# Minibinder swaps at the helix and loop surface of a Bacillaceae toxin

Target, a Bacillaceae toxin: MASKEQVESKLAIIKSCISRGSDYFTFLSNRPDNRQTLHDLGFKLWDAKQIILQLDVSDYYEGPEPNESPNVPAAFANSEMWMFGKEVEGLVTFEVYIKFSFIETAEGPVTCCVSFHKAKEKIVYPFK

Starting binder: QESEREALFEFSEEGRRIDDALIKAFDKALKEKDPEAIAAVLSIVKYFAENGDESVRKYFALRYRMFLQLAAQ

Co-folded model of the target and the binder:
Amino acid sequence: MASKEQVESKLAIIKSCISRGSDYFTFLSNRPDNRQTLHDLGFKLWDAKQIILQLDVSDYYEGPEPNESPNVPAAFANSEMWMFGKEVEGLVTFEVYIKFSFIETAEGPVTCCVSFHKAKEKIVYPFK
Amino acid sequence: QESEREALFEFSEEGRRIDDALIKAFDKALKEKDPEAIAAVLSIVKYFAENGDESVRKYFALRYRMFLQLAAQ
């Protein structure tokens, strides 16, 4: 389990990557669970980014964890995973599971939002 | 992305284009800290939230609430 300070640092990196653009931030829109969740909420990618920009330490669930997902791009195969949750209000309201994968490059950190989908089980928030 | 846009909306092609334009205009207005542009976009979104058919009203009511929250930050 990470410290609050480690979580704050990771959130700052995620938000910086979003600000720097598509070379630094990727969202896996083609994953069926992510696509279904955006559809159910009535969200475009822009809306999901706004939710991510609102994440704070109290939304932290778990990480860092080694990447065990077959769904990440090959560049992220040796990445670490960080997991969050948040009650999200769209056309319907539900708890959304949000997972990021990170790698370091010569130009700095790059992150991928691997999961943005309806939580399948209740999320536990260690800092809430 | 084209497939993601199609997946999110059951509106007409025109409705999708209007929503895209409103999001773009609002995002720009926030970045430039332009209160008149923010108010103008909010007014248009509110119009659709009040005057569309049921699904249009529900969608733009959501859009209006989200835009209001972002403008308040």
């Amino acid at each position: 389990m990470a410290s609050k300070e480690q979580v704050e640092s990771k959130l700052a990196i995620i938000k910086s990557c979003i600000s720097r653009g598509s070379d630094y931030f990727t969202f896996l829109s083609n994953r069926p669970d992510n696509r279904q969740t955006l559809h159910d909420l009535g969200f475009k990618l822009w809306d999901a980014k706004q939710i991510i920009l609102q994440l704070d330490v109290s939304d932290y669930y778990e990480g860092p964890e080694p990447n065990e997902s077959p769904n990440v791009p090959a560049a992220f195969a040796n990445s670490e995973m960080w997991m969050f949750g948040k009650e999200v209000e769209g056309l319907v309201t539900f708890e959304v599971y949000i997972k990021f994968s990170f790698i370091e490059t010569a130009e700095g950190p790059v992150t991928c939002c691997v999961s943005f989908h309806k939580a399948k089980e209740k999320i536990v928030y260690p800092f809430k | 992305q084209e497939s993601e846009r199609e997946a999110l909306f059951e509106f007409s092609e025109e409705g999708r284009r209007i929503d895209d334009a409103l999001i773009k205009a609002f995002d720009k207005a926030l970045k430039e800290k332009d209160p008149e542009a923010i108010a103008a976009v909010l007014s248009i979104v509110k119009y659709f939230a009040e005057n569309g058919d049921e699904s249009v009203r529900k969608y733009f009511a959501l859009r209006y609430r989200m835009f209001l929250q972002l403008a308040a930050q």

The site on the toxin combines helical residues (including Leu38, Trp46, Asp47, Gln50, Ile51 and Gln54), a loop running through Gly42, Phe43 and Lys44, and a patch formed by Glu89, Gly90 and Leu91. The binder approaches it mainly with helices 2 and 4 and the loop after helix 1.

All structures and outcomes here are computed, and none has been confirmed by experiment. Swaps are always in the binder, and each mutant is built on and compared with the best design so far, initially the starting sequence.

## The charged contacts and the Trp46 face

The first mutant is p.Glu4Asp + p.Arg65Ser. Binder Glu4 only grazes target Ser29, Leu38 and Leu45, while Arg65 forms a salt bridge with target Glu89. Predicted affinity decreases. Neither new residue holds a steady contact, and the lost bridge is the likelier cost.

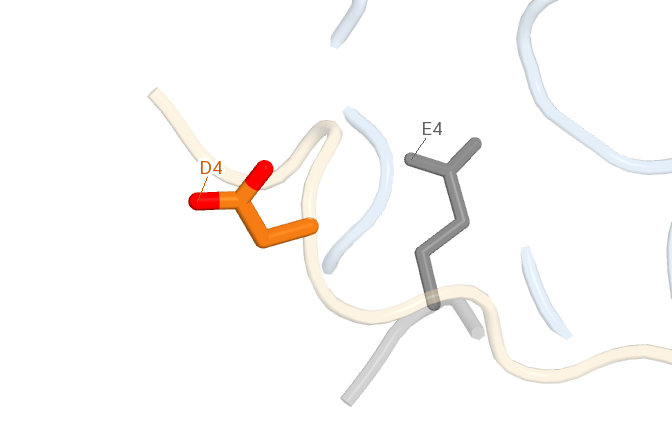
The p.Glu4Asp swap, old side chain gray and new orange; target residues, blue in these close-ups, are too distant to appear here. Each close-up shows one of several predicted models, with close polar atoms joined by dashes; the text counts only contacts that most of the models share.

In p.Ile23Val + p.Asp27Glu, both original residues meet target Trp46, Ile23 by packing and Asp27 by a hydrogen bond. The mutant is predicted to bind more weakly and has no reliable pose. Shortening one side chain and lengthening the other may spoil the fit around the indole ring.

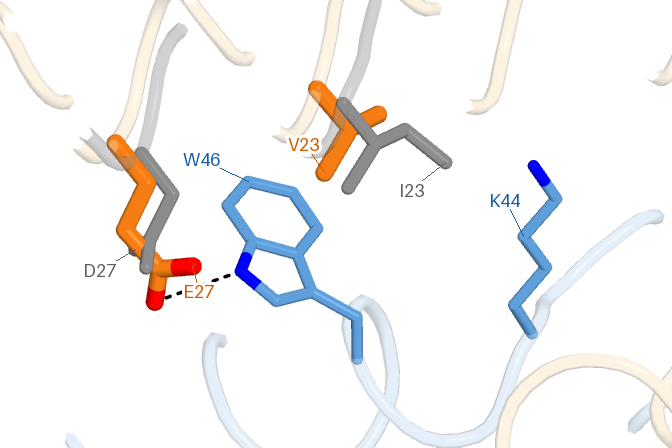
The p.Ile23Val + p.Asp27Glu swaps beside target Lys44 and Trp46.

Next comes p.Glu10Gln + p.Arg63Met. Binder Glu10 brushes target His39, and Arg63 pairs with target Asp47. Predicted affinity decreases sharply, and the binder cannot be placed with confidence. Methionine cannot form the salt bridge, a plausible cause, although the swaps are not separated.

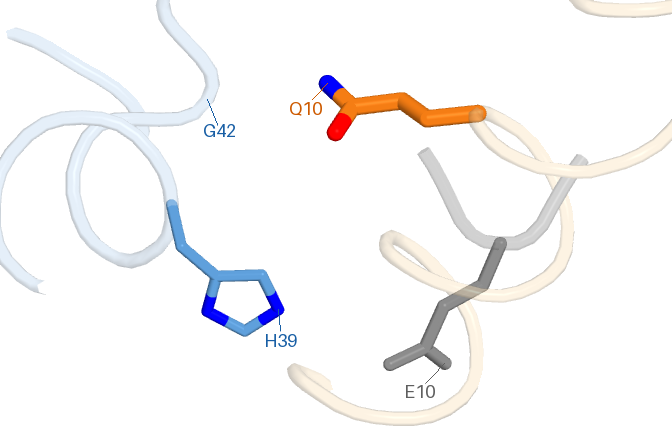
The p.Glu10Gln swap on the earlier pose, with target His39 and Gly42.

The pair p.Glu4Asp + p.Phe9Tyr alters two marginal contacts, Glu4 near target Leu45 and Phe9 near target Lys44. It is predicted to be tolerated. Asp4 makes no lasting contact, Tyr9 lies against target Leu91, and binder Phe26 settles onto target Trp46, without net benefit. This also points to Ser65 as the first mutant's problem.

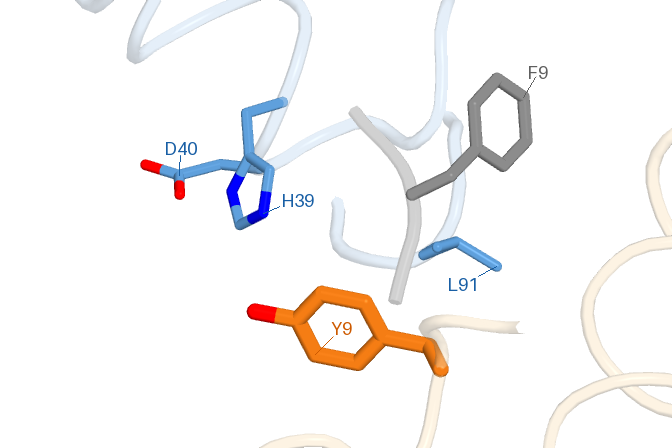
The p.Phe9Tyr swap in the new pose, with target His39, Asp40 and Leu91.

With p.Glu4Tyr + p.Asp27Leu, the lightly engaged Glu4 changes along with Asp27, the hydrogen-bond partner of target Trp46. This is expected to reduce affinity greatly. No dependable pose emerges. Leucine cannot accept a hydrogen bond, and both mutants replacing Asp27 fare poorly, suggesting that its length and polarity matter.

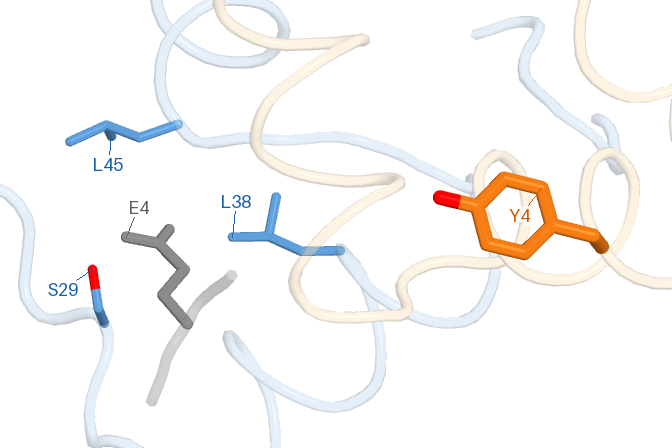
The p.Glu4Tyr swap on the earlier pose, with target Ser29, Leu38 and Leu45.

In p.Phe9Tyr + p.Phe26Leu, the original rings only skim target Lys44 and Trp46, respectively. The combination is predicted to be severely damaging, with an uncertain pose. Since Tyr9 is tolerated in another pairing, suspicion falls on Leu26. Phe26's slight contact hardly explains this; it may support the binder's own fold.

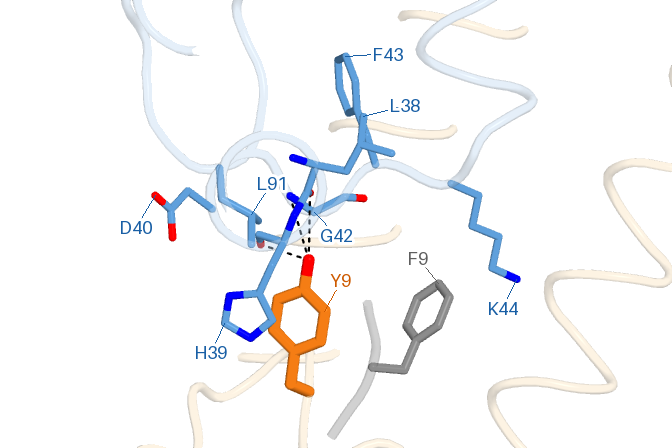
The p.Phe9Tyr swap near target Leu38, His39, Lys44 and Leu91.

The mutant p.Glu4Arg + p.Arg65Lys reverses the charge of peripheral Glu4 and replaces the arginine bridging to target Glu89. Predicted affinity is essentially unchanged. Arg4 finds no steady partner, while Lys65 keeps the bridge. Set beside the serine result, this suggests that positive charge is what position 65 needs.

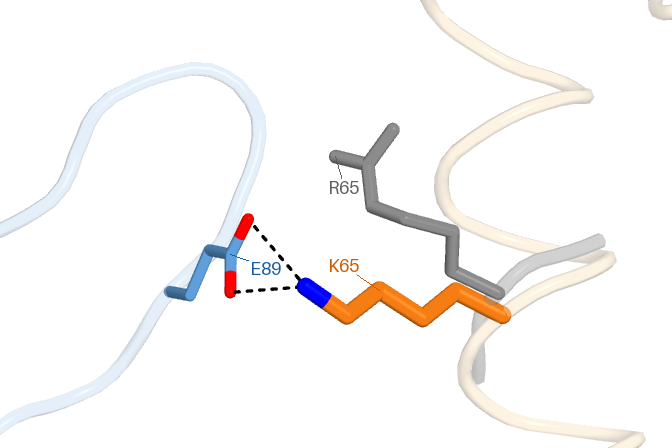
The p.Arg65Lys swap with target Glu89.

Then p.Glu10Asp + p.Arg63Glu shortens the side chain grazing target His39 and reverses the charge facing target Asp47. The mutant is predicted to bind far more weakly. Its placement is unreliable, and repulsion between binder Glu63 and target Asp47 is a reasonable guess at the cause.

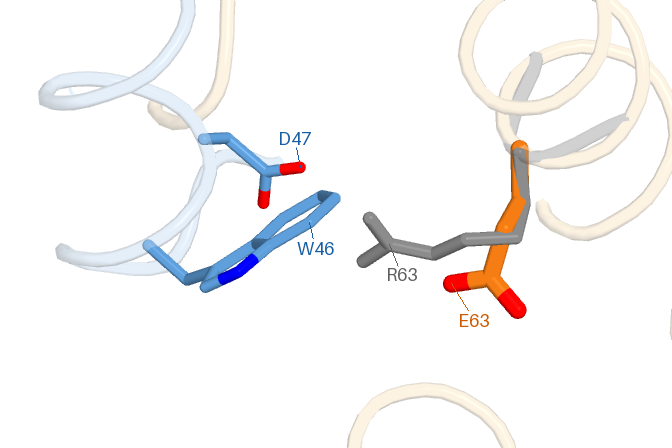
The p.Arg63Glu swap on the earlier pose, with target Trp46 and Asp47.

## Packing around the toxin's Gly42–Lys44 loop

In p.Ala7Leu + p.Leu8Phe, Ala7 starts just within reach of target His39, and Leu8 rests against target Leu38, Phe43 and Lys44. Predicted affinity stays about level. Neither larger residue keeps a steady contact, so Leu8's original packing appears dispensable. The starting design remains the best design so far.

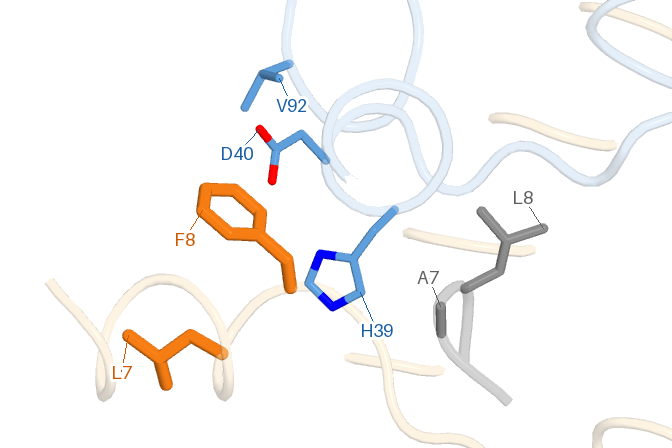
The p.Ala7Leu + p.Leu8Phe swaps in the new pose, with target His39, Asp40 and Val92.

On helix 4, p.Leu62Met + p.Met66Phe replaces Leu62, which lies against target Gly90 and Leu91, and Met66, which meets target Phe43 and Asp47. Predicted affinity increases greatly, and both swaps are carried forward.

Met62 keeps its predecessor's contacts and adds target Gly42. Phe66 spreads across target Phe43, Trp46, Asp47, Gln50 and Ile51. Hydrogen bonds also appear from binder Tyr59 to the target Gly42 backbone, from Arg65 to the target Gly90 backbone, and from Gln69 to target Gln54. A flexible chain against the glycines and a broad ring against the helix probably seat helix 4 more snugly, though neither swap can be credited alone.

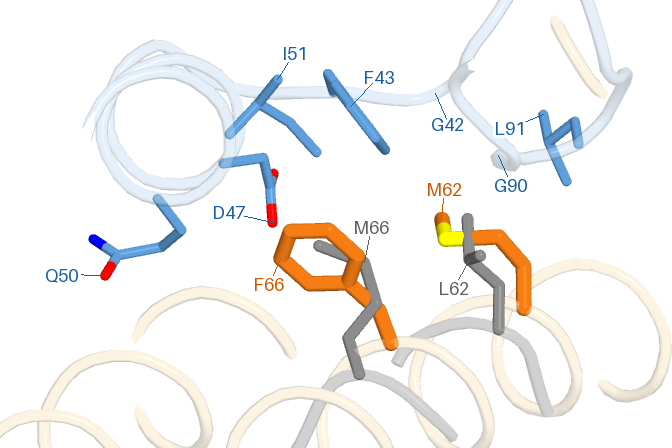
The p.Leu62Met + p.Met66Phe swaps among target Gly42, Phe43, Asp47, Gln50, Ile51, Gly90 and Leu91.

On this new background comes p.Leu8Phe + p.Arg16Asn. Leu8 now has no steady target contact, and Arg16 hardly reaches target Lys44. The pair is predicted to be advantageous and joins the best design so far. Phe8 packs against target Lys44, and Asn16 makes a backbone hydrogen bond with it. Removing a positive charge near that lysine may also help, but the contributions cannot be separated.

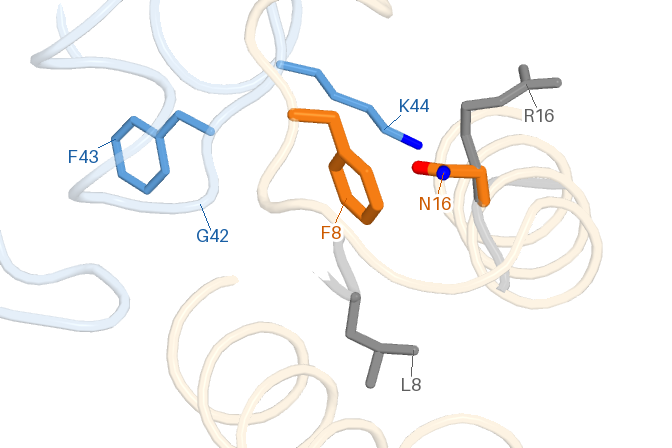
The p.Leu8Phe + p.Arg16Asn swaps in the new pose, with target Gly42, Phe43 and Lys44.

## Helix 4 and the rim of the site

The mutant p.Phe26Tyr + p.Arg63Phe changes a ring at the edge of target Trp46 and the arginine paired with target Asp47. Predicted affinity decreases steeply, and no convincing pose is found. Phe63 offers the aspartate no charge, but Tyr26's added hydroxyl could also be responsible.

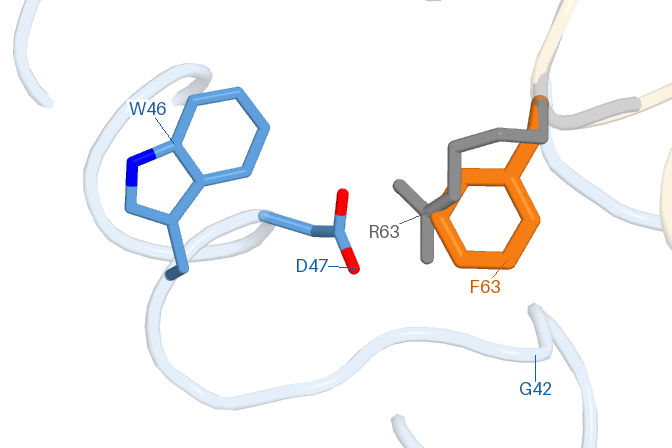
The p.Arg63Phe swap on the earlier pose, with target Gly42, Trp46 and Asp47.

For p.Glu4Asp + p.Gln69Lys, Glu4 now rests on target Leu45, and Gln69 hydrogen-bonds to target Gln54. The swaps are predicted to be tolerated. Asp4 loses contact, Lys69 forms a salt bridge with target Glu89, and binder Arg65 loses its bond to the target Gly90 backbone. Gains and losses seem to cancel.

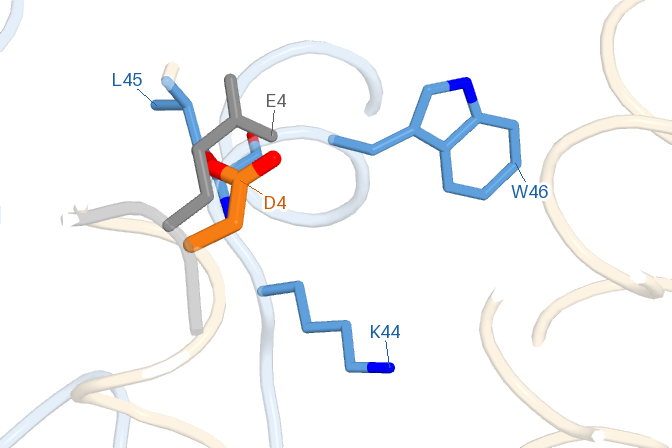
The p.Glu4Asp swap with target Lys44, Leu45 and Trp46.

In p.Glu4Asp + p.Asp20Asn, the residue on target Leu45 changes along with one of two aspartates bridging to target Lys44. Predicted affinity holds about steady. Asp4 touches that lysine and Asn20 hydrogen-bonds to it. A neutral partner may suffice because binder Asp19 still supplies negative charge.

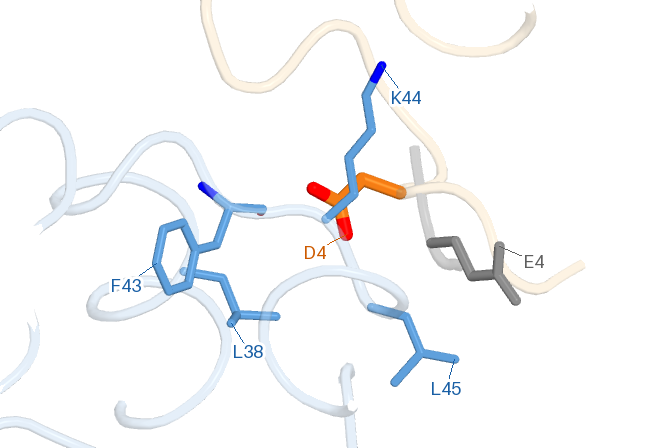
The p.Glu4Asp swap with target Leu38, Phe43, Lys44 and Leu45.

Next, p.Phe8Leu + p.Met62Asp replaces the ring on target Lys44 and the methionine covering target Gly42, Gly90 and Leu91. The mutant is predicted to bind much more weakly and lacks a trustworthy pose. Leu8 is present in earlier designs that dock, so the likelier cause is Asp62, a short, charged residue on a largely nonpolar patch.

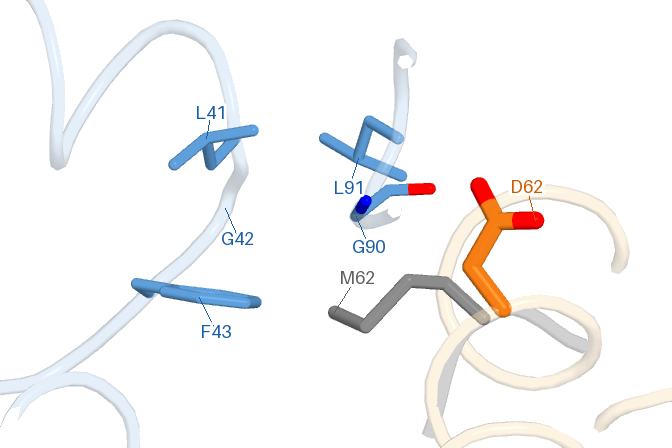
The p.Met62Asp swap on the earlier pose, with target Gly42, Phe43, Gly90 and Leu91.

With p.Arg63Lys + p.Leu70Phe, the original residues are the salt-bridge partner of target Asp47 and a leucine lying on target Trp46 and Gln50. The pair is predicted to be strongly damaging. Lys63 keeps the bridge, but Phe70 leaves Trp46 and contacts target Gln50 and Gln54. Binder Phe26 gains contact with target Trp46, while Tyr59 loses its hold on target Gly42 and Leu91. Either swap might shift helix 4; retaining the charge is evidently not enough here.

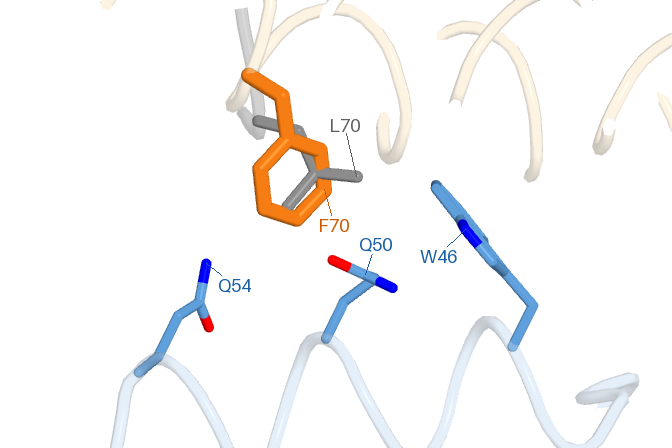
The p.Leu70Phe swap with target Trp46, Gln50 and Gln54.

In p.Arg65Val + p.Phe67Ile, Arg65 starts out engaging target Glu89 and the Gly90 backbone, and Phe67 packs against target Trp46. Predicted affinity decreases heavily, leaving the pose unresolved. The mutant gives up both a charge and an aromatic ring, and two beta-branched residues may also weaken the helix.

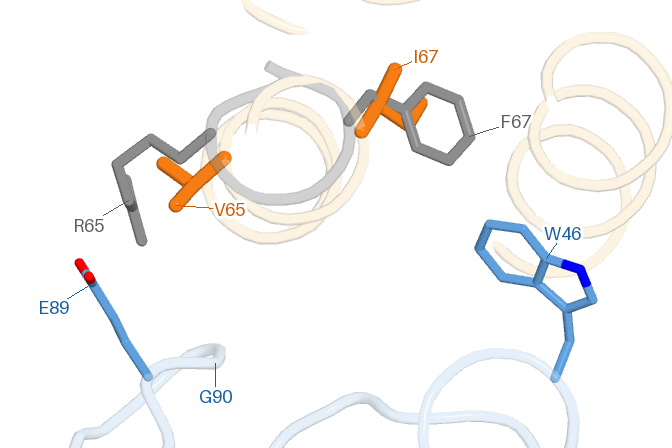
The p.Arg65Val + p.Phe67Ile swaps on the earlier pose, with target Trp46, Glu89 and Gly90.

The pair p.Glu4Ile + p.Asp19Tyr alters Glu4, on target Leu45, and Asp19, which bridges to target Lys44. It is expected to reduce affinity substantially. Ile4 has no steady contact, while Tyr19 lies along target Lys44 and hydrogen-bonds to target Asp47. Binder Arg5, Phe9 and Arg63 gain contacts with target Asp40, His39 and the Gly42 backbone, respectively, and Arg65 loses its bond to target Gly90. These additions apparently fail to offset the lost interactions.

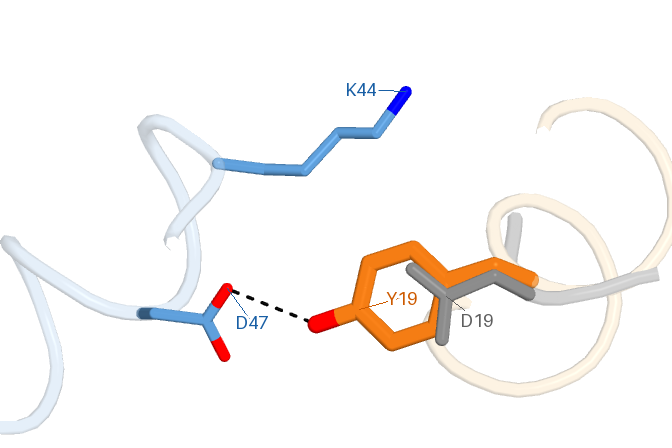
The p.Asp19Tyr swap with target Lys44 and Asp47.

In p.Glu4Ile + p.Arg63Tyr, the residues meeting target Leu45 and Asp47 change together. The mutant is predicted to bind far more weakly, with no well-defined pose. Tyrosine cannot reproduce the salt bridge, although Ile4 appears only in poorly performing pairs and may share the blame.

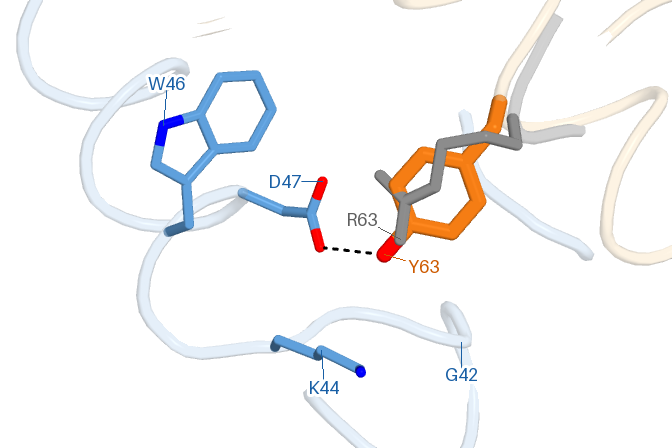
The p.Arg63Tyr swap with target Gly42, Lys44, Trp46 and Asp47.

## What the toxin's surface asks of a binder

The best design overall carries p.Leu8Phe + p.Arg16Asn + p.Leu62Met + p.Met66Phe. It is predicted to bind far more tightly than the starting design, with a confidently modelled interface.

Final binder: QESEREAFFEFSEEGNRIDDALIKAFDKALKEKDPEAIAAVLSIVKYFAENGDESVRKYFAMRYRFFLQLAAQ

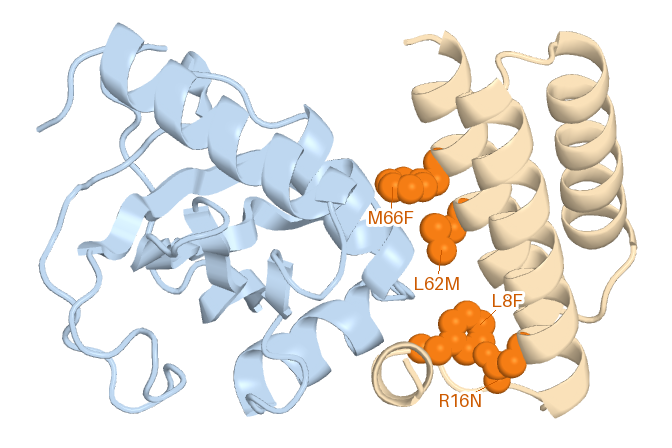
The final complex, with the target pale blue, the binder pale orange and the changed side chains as orange spheres.

The predictions favor close nonpolar packing from helix 4: Met62 over the target's Gly42, Gly90 and Leu91, together with Phe66 across its Phe43, Trp46 and Ile51. They also favor keeping binder Ile23, Phe26, Asp27, Phe67 and Leu70 around target Trp46, although each is tested only alongside another swap.

Among the charged contacts, arginine is favored at binder position 63, opposite target Asp47. Every mutant replacing it suffers a large predicted loss, even the one with lysine, though all carry a second swap. Position 65 appears to need a positive charge for target Glu89, with lysine tolerated on the starting background. Around target Lys44, the favored binder residues are Phe8, Asn16, Asp19 and either aspartate or asparagine at position 20.

Binder position 4 accepts aspartate or arginine, and position 9 tyrosine, without predicted gain. The changes to avoid, on these predictions, are an acid at position 62 or 63, an uncharged residue at 63 or 65, and reshaping the side chains that surround target Trp46 from helix 2.